Editing a minibinder against a BclA C-terminal domain-containing protein from Priestia

Target sequence: MTHPSNRNNNEKCCQKEAECIVNDYGTPVVGETVGALVGVAANTITRLPLTTVIFKTPGIKIPQDGGITVQEDGEYFISFNGSFTLPAVPATTPTITFSVFTPNFSGTALTALTTATTGIATLAELVCLQAGDTVYVTVRSSTILASATGILVVAKVED

Starting binder, 64 residues: DLDNMSLEELEEEAKKYFKNPEEYKKYKKKLSRFAKNLAGYSPESKSAILKEFLKVMIERAKKQ

Modelled complex:
Amino acid sequence: MTHPSNRNNNEKCCQKEAECIVNDYGTPVVGETVGALVGVAANTITRLPLTTVIFKTPGIKIPQDGGITVQEDGEYFISFNGSFTLPAVPATTPTITFSVFTPNFSGTALTALTTATTGIATLAELVCLQAGDTVYVTVRSSTILASATGILVVAKVED
Amino acid sequence: DLDNMSLEELEEEAKKYFKNPEEYKKYKKKLSRFAKNLAGYSPESKSAILKEFLKVMIERAKKQ
């Protein structure tokens, strides 16, 4: 259902009309996927294969190359929690970047080493999405990673 | 530190950053709707996601 243009939430993109005609208002729109890579090449941007469904409702599709595609306009909560391992203690501190993308948003997860060879990456944000938009995650590292894993949650907060 | 707070503690912390009653009311409505959208999760998973959500809401309110 298209809405009048003056109803965008942040002036443009996920404004909700108070009496908007919608699907079942109480119907959840939530997706949670996980994925892992074994062996990540240095200095290569690699899409995390977030294709294993932990939970999903109607209104969520899982693209074959990983992530979460929403089928309704709205404001969504996006949460990414990742981890990675190094094959050995590095000589210099590596740069490991997990990036979360939508058509109108990109963000870099905060990374922290938890041991000499393991670390985590986290990002949580509220983002306006339109029907058909995909949220996906990439990883890039200055050194080879033995593994990279992640959990992505995309959950609708408001129409 | 928000990372060490329970869900109840985060809700109390959020009150500190919404001094305009209308903004607090909007936040509460948004939280209620979001919690309903997580009804399919186990209580533990729902709590974890709500905590993440509340931390984002608090951080945004602090920057006002």
């Amino acid at each position: 259902m298209t809405h009048p243009s003056n109803r965008n939430n942040n002036e443009k993109c996920c404004q909700k009309e108070a009496e908007c005609i919608v699907n079942d208002y109480g119907t959840p729109v939530v997706g949670e996927t996980v994925g892992a890579l074994v062996g990540v090449a240095a200095n290569t941007i690699t899409r995390l294969p977030l294709t294993t469904v932990i939970f999903k409702t109607p209104g969520i599709k899982i693209p074959q190359d990983g992530g979460i595609t929403v089928q309704e306009d709205g404001e969504y909560f996006i949460s990414f929690n990742g981890s990675f391992t190094l094959p050995a203690v590095p000589a210099t501190t590596p740069t490991i970047t997990f990036s979360v993308f939508t058509p109108n948003f990109s963000g870099t997860a905060l990374t922290a080493l938890t041991t000499a060879t393991t670390g985590i990456a986290t990002l949580a944000e509220l983002v306006c999405l339109q029907a058909g938009d995909t949220v996906y995650v990439t990883v890039r590292s200055s050194t080879i990673l033995a593994s990279a894993t992640g959990i992505l949650v995309v959950a609708k907060v408001e129409d | 530190d928000l990372d060490n707070m329970s869900l109840e503690e985060l809700e109390e912390e959020a009150k500190k950053y919404f001094k305009n009653p209308e903004e607090y009311k909007k936040y509460k409505k948004k939280l209620s709707r979001f919690a309903k959208n997580l009804a399919g999760y186990s209580p533990e998973s729902k709590s974890a996601i709500l905590k993440e959500f509340l931390k984002v809401m608090i951080e945004r309110a602090k920057k006002q």

Every structure and binding outcome here comes from computation, and none from measurement.

1. The binder's E52 lies against the target's F77 and hydrogen-bonds to S79 and N81, while its R60 contacts L126 and bonds to that residue's backbone. How would a variant with E52D and R60Q compare in affinity? Predicted affinity is far lower. D52 keeps only F77, and Q60 just grazes L126. Both shorter side chains probably fall short of their partners, though their effects cannot be separated.

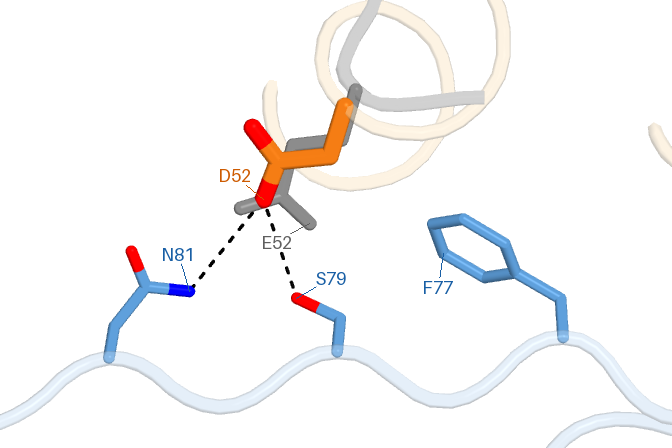
E52D with the target's F77, S79 and N81, the old side chain in gray, the new in orange and target residues in blue. The close-ups each come from a single predicted structure, whose polar contacts are dashed; the text counts only contacts that most of the models share.

2. The binder's R33 forms a salt bridge with the target's E158, and its loop residue Y41 touches V30 and F55 and hydrogen-bonds to E32. Would R33L with Y41K make binding worse or better? Far worse, by prediction. L33 finds no lasting partner, and the binder's K30 and F53 lose the target's V157. K41 pairs with E32 but leaves V30 and F55, so a new salt bridge seems poor compensation.

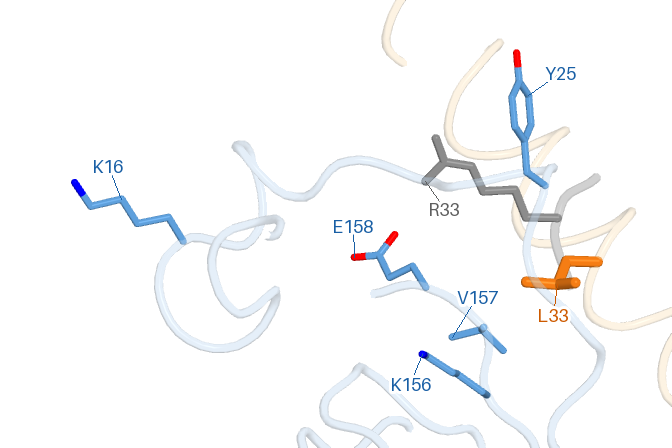
R33L near the target's K156, V157 and E158.

3. The binder's L38 brushes the target's A155, and R60 holds L126. How do L38E and R60Y alter recognition? Predicted recognition worsens greatly, and the variant cannot be placed reliably on the target. A charge beside a nonpolar surface or the loss of arginine's backbone bond could be responsible.

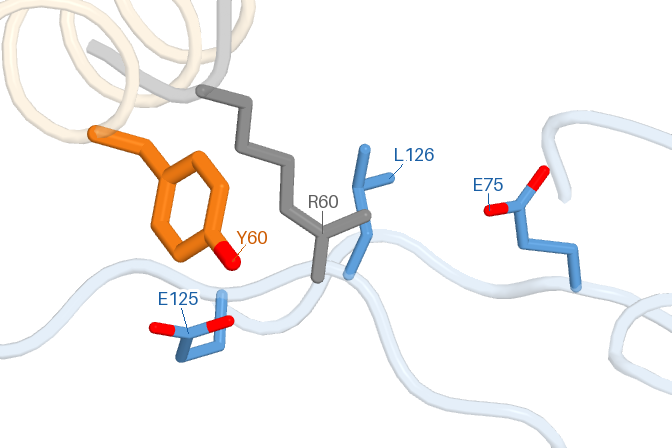
R60Y, overlaid on the earlier design's pose, with the target's E75, E125 and L126.

4. The binder's K30, in helix 2, pairs with the target's E75 and rests against V157. Should K30H be a priority? No, predicted binding falls steeply, and the docking becomes uncertain. Histidine is shorter and mostly uncharged, so it probably cannot replace lysine beside this acidic patch.

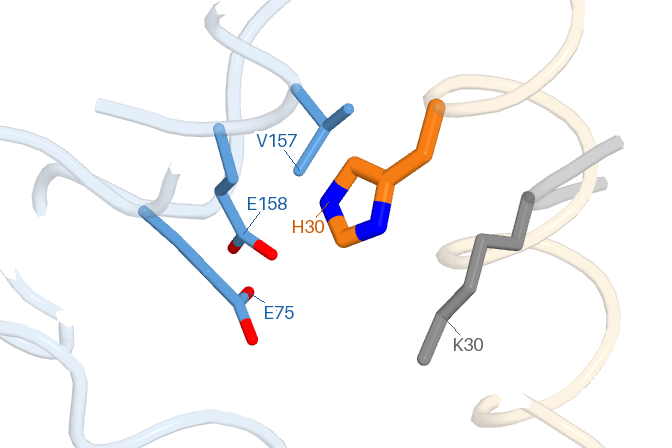
K30H with the target's E75, V157 and E158.

5. The binder's loop residue N20 has no regular contact with the target. How would affinity compare after N20D? It is predicted to be higher, and this variant replaces the start as the incumbent, the best design so far. D20 also stays clear of the target, so contacts do not explain the gain. Aspartate might stabilize the beginning of helix 2.

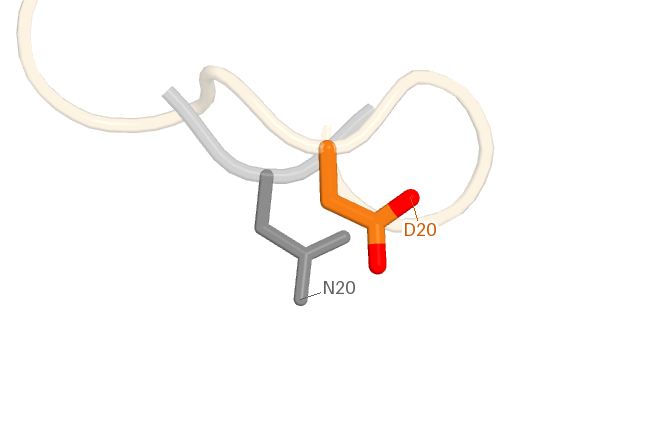
N20D, with no target residue near enough to draw.

6. The binder's N37 touches the target's P28 and bonds to the backbone of K156, while F53 in helix 3 sits against F77, L126 and V157. Would N37K with F53W help or hurt? The pair is predicted to hurt badly, leaving no dependable binding arrangement. Both replacements are larger and may crowd the interface, and the lysine could also be repelled by the target's K156.

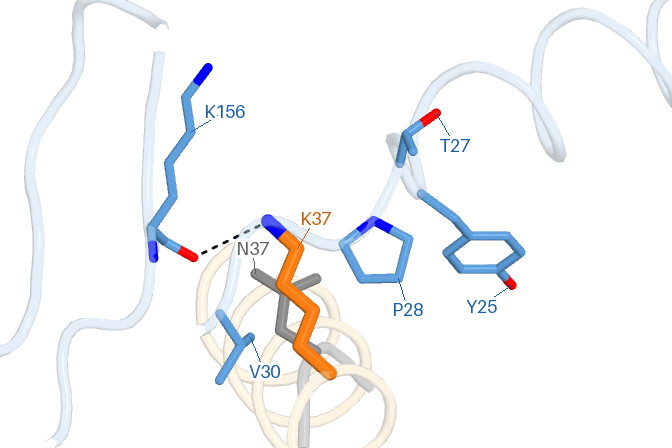
N37K with the target's P28, V30 and K156.

7. The binder's F34 covers the target's F77, A155 and V157, sharing that patch with F53. How do F34V and F53L alter recognition? Predicted recognition is much poorer. V34 retains only V157, which L53 loses, and the binder's Y41 leaves V30 and F55 as its V56 leaves F77. Shrinking both rings at once probably leaves this hydrophobic surface underfilled.

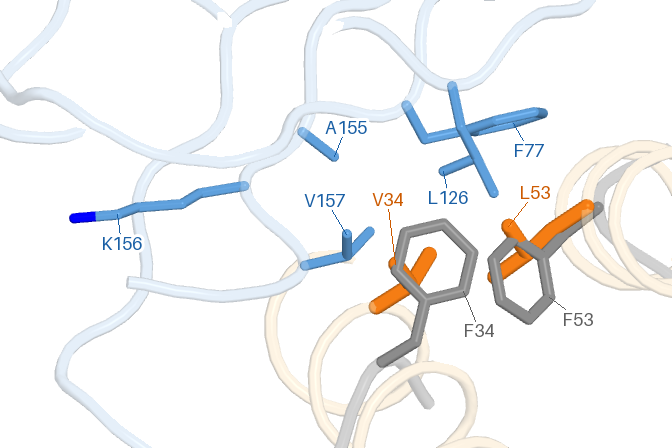
F34V and F53L with the target's F77, L126, A155 and V157.

8. The binder's E52 touches the target's F77 and bonds to S79 and N81. Is E52Q worth prioritizing? No, predicted binding falls. Q52 keeps F77 and S79 but loses N81. Since glutamine is about as long as glutamate, the missing hydrogen bond is a likelier cause than size.

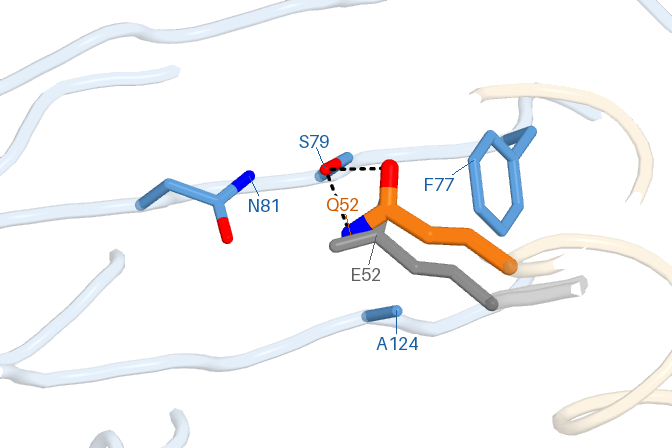
E52Q with the target's F77, S79, N81 and A124.

9. The binder's E22 lies away from the interface, and its I49 in helix 3 touches the target's F77. How would a variant with E22R and I49L compare? Predicted affinity is higher, and both edits enter the incumbent. R22 remains unengaged, while L49 moves over to V153. The binder's N37 gains a bond to the target's V29 backbone and its R33 reaches V157, although some other hydrophobic contacts lapse. The helices may seat better, but neither edit can claim the gain alone.

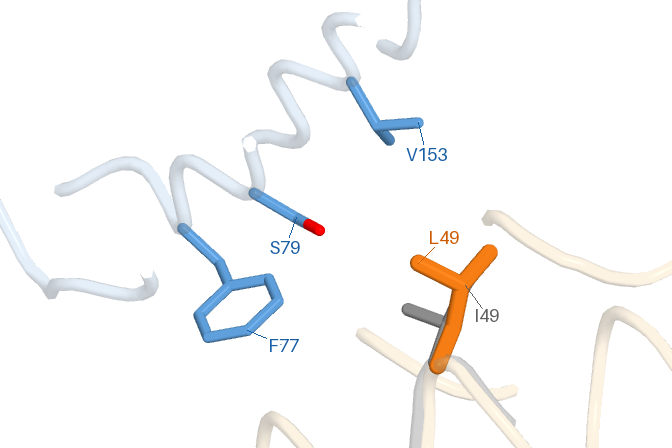
I49L with the target's F77, S79 and V153.

10. The binder's K26, in helix 2, has no consistent target partner. Would K26R make binding worse or better? Neither, according to the prediction. R26 forms a salt bridge with the target's E158, but this is probably a dispensable pairing at the exposed rim, where water competes for both charges.

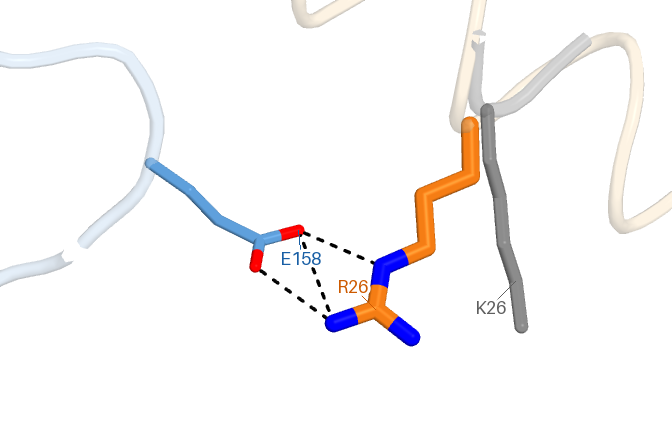
K26R with the target's E158.

11. The binder's K30 now pairs with the target's E75 and E158, and E52 still touches F77 and bonds to S79 and N81. How do K30R and E52Y alter recognition? It worsens sharply in the prediction. R30 preserves both salt bridges, while Y52 contacts F77 and bonds to N81 but loses S79. A bulky ring may fit this polar site poorly, though the arginine is not cleared of blame.

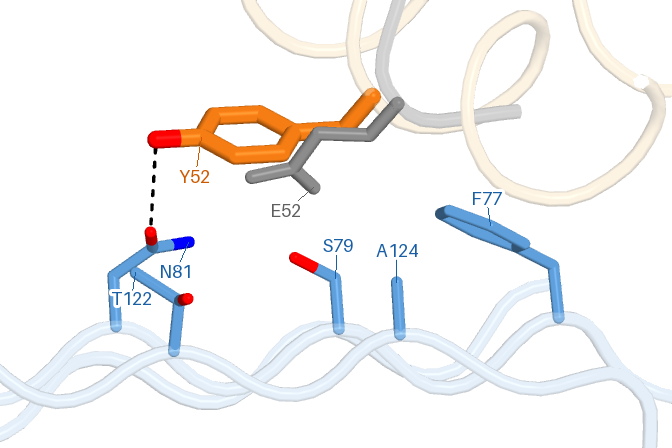
E52Y with the target's F77, S79, N81 and A124.

12. The binder's S32 makes no lasting contact, and its K36 touches the target's P28 and bonds to the backbone of G26. Should S32E with K36R take priority? There is no particular reason, as predicted binding is about unchanged. R36 repeats the lysine's contacts, and the new glutamate meets the target's Y25. This loop appears to tolerate such edits without rewarding them.

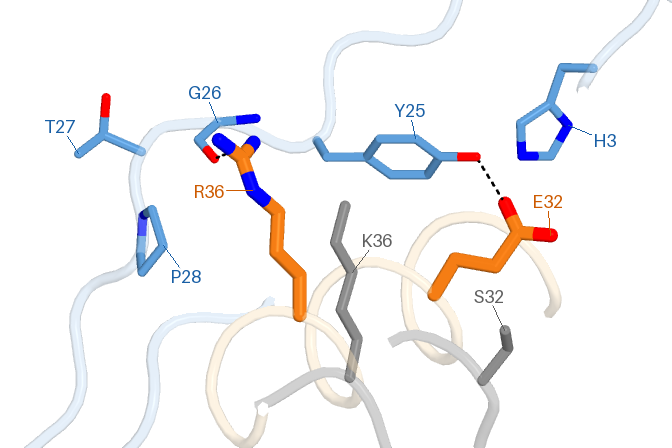
K36R and S32E with the target's Y25, G26, T27 and P28.

13. The binder's F34 covers the target's F77, A155 and V157, while Y41 now engages only the target's E32, by touch and a hydrogen bond. How would affinity compare with F34L and Y41F? It is predicted to be higher, and the incumbent takes both edits. L34 keeps F77 and V157, and F41 nestles among V30, E32, F55 and V153. The binder's R60 also gains a salt bridge with E125, though its E52 and V56 leave F77. Shedding the hydroxyl may let the ring settle into a mostly nonpolar site, but neither edit is tested alone.

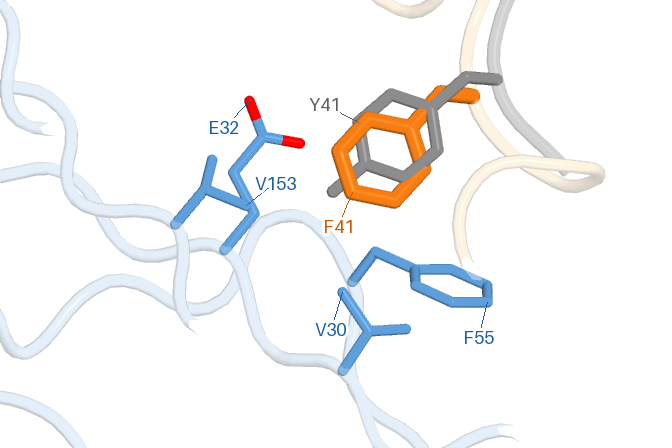
Y41F with the target's V30, E32, F55 and V153.

14. The binder's K29 has no steady partner, and E52 now touches the target's A124 while bonding to S79 and N81. Would K29A with E52Q help or hurt? Predicted binding stays about level. A29 merely skims the target's Y25, and Q52 keeps both hydrogen bonds, unlike in variant 8. Those bonds may matter more than the negative charge.

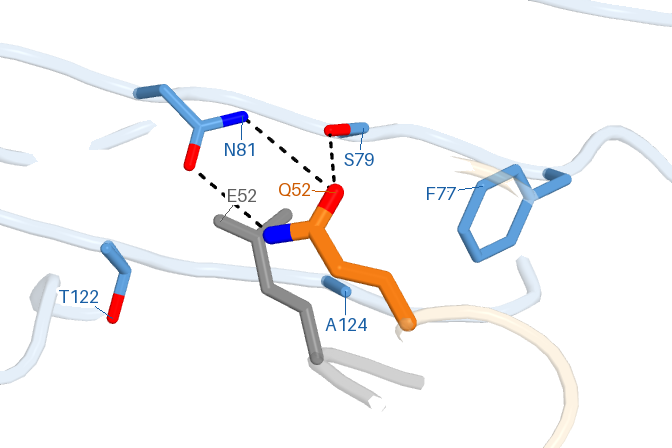
E52Q with the target's F77, S79, N81 and A124.

15. The binder's K26 is unengaged, and E52 meets the target's S79, N81 and A124. How do K26R and E52Q alter recognition? Predicted recognition is essentially unchanged. R26 reaches the target's E158, again without evident benefit, and Q52 preserves the glutamate's contacts, which probably explains why it is tolerated.

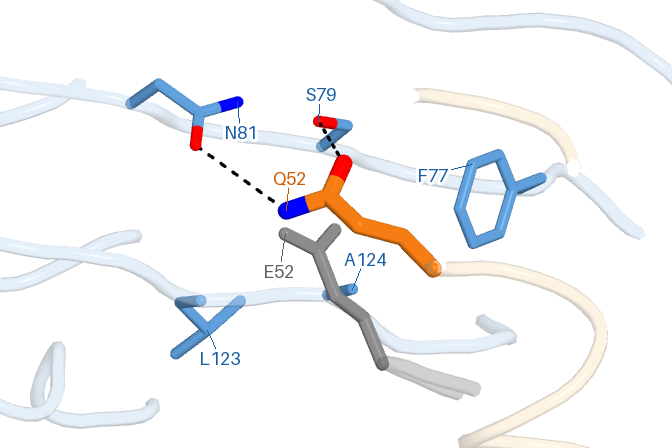
E52Q with the target's S79, N81, L123 and A124.

16. With the binder's K26 still free of the target, does K26R alone deserve priority? Not particularly, since predicted binding holds steady. This time R26 makes no persistent contact. A salt bridge that comes and goes without changing the outcome is probably contributing little.

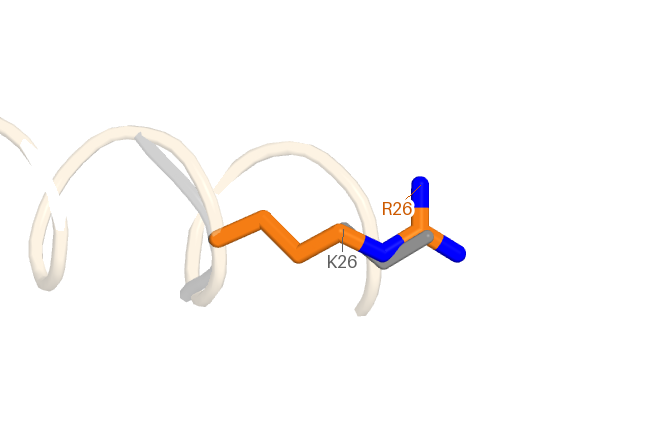
K26R, with no target residue within drawing range.

17. The binder's N37 now touches the target's P28, V30 and A155 and bonds to the backbones of V29 and K156. How would affinity compare after N37A? Predicted affinity is comparable, although A37 keeps only V30. The contacts do not explain this tolerance, but the bonds may do little more than repay the cost of stripping water from asparagine.

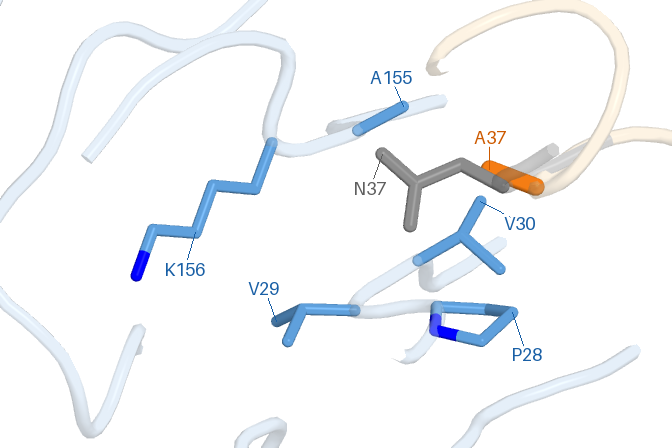
N37A with the target's P28, V29, V30, A155 and K156.

18. The binder's F53 rests against the target's F77 and L126, and its M57 only brushes L126. Would F53W with M57R make binding worse or better? Worse, by prediction. W53 keeps F77 but loses L126, and R57 stays marginal. The binder's K30, V56 and R60 lose contacts with the target's V157, E125 and E75, respectively. Tryptophan, also present in variant 6, may be too large here, though it never appears alone.

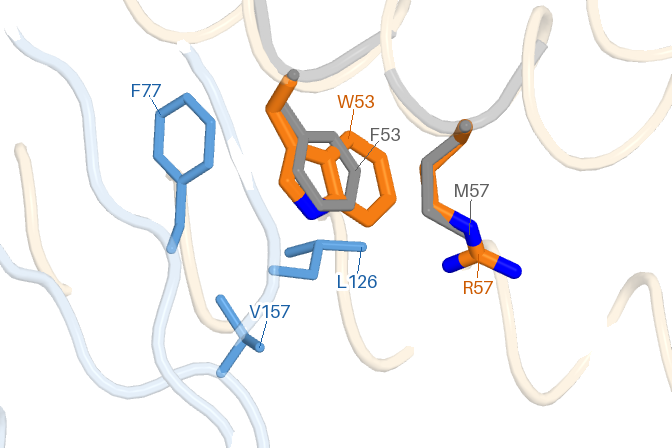
F53W and M57R with the target's F77, L126 and V157.

19. The binder's N37 meets the target's P28, V29, V30, A155 and K156, and E52 meets S79, N81 and A124. How do N37A and E52Q together alter recognition? Predicted recognition stays about the same. A37 again keeps just V30, while Q52 retains the glutamate's partners, suggesting that the incumbent needs neither the asparagine nor this charge.

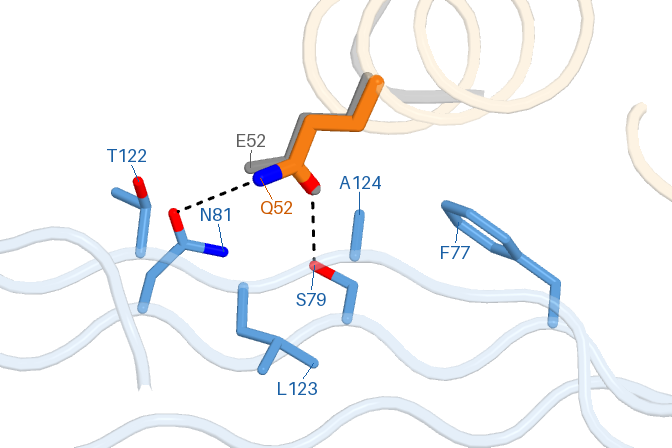
E52Q with the target's F77, S79, N81 and A124.

The best design overall is variant 13, which carries N20D, E22R, F34L, Y41F and I49L. It is predicted to bind far better than the start, with a confidently modelled interface.

Its sequence: DLDNMSLEELEEEAKKYFKDPREYKKYKKKLSRLAKNLAGFSPESKSALLKEFLKVMIERAKKQ

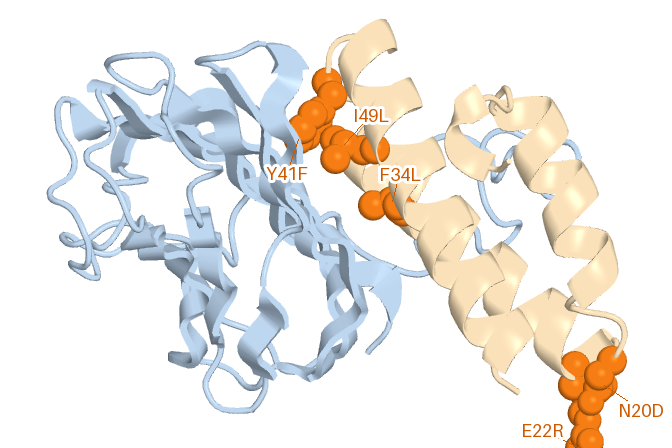
The final complex, with the target pale blue, the binder pale orange and side chains that differ from the start as orange spheres.

The predictions favor a binder that covers the hydrophobic side chains on the target's strands. Binder L34 and F53 cover the target's F77, with L34 also reaching V157 and F53 joining V56 against L126. Binder F41 and L49 share the target's V153, and F41 extends to V30 and F55. Leucine and phenylalanine suit these sites, although the evidence comes from paired edits.

Around that core, the predictions favor lysine at binder position 30 for the target's E75 and E158, and arginine at 60 for E75, E125 and the L126 backbone. Binder position 52 needs to bond with both S79 and N81, which glutamate does consistently and glutamine does in the final setting. Binder R33 is worth keeping beside the target's acidic end, and aspartate is favored at 20 despite making no contact. Position 37 accepts asparagine or alanine, while the edits tried at 26, 29, 32 and 36 bring no predicted gain.

The clearest predicted liability is histidine at binder position 30. Paired edits also argue against shrinking 34 and 53 together, tryptophan at 53, aspartate or tyrosine at 52, replacing either arginine at 33 or 60, and charged residues at 37, 38 or 41.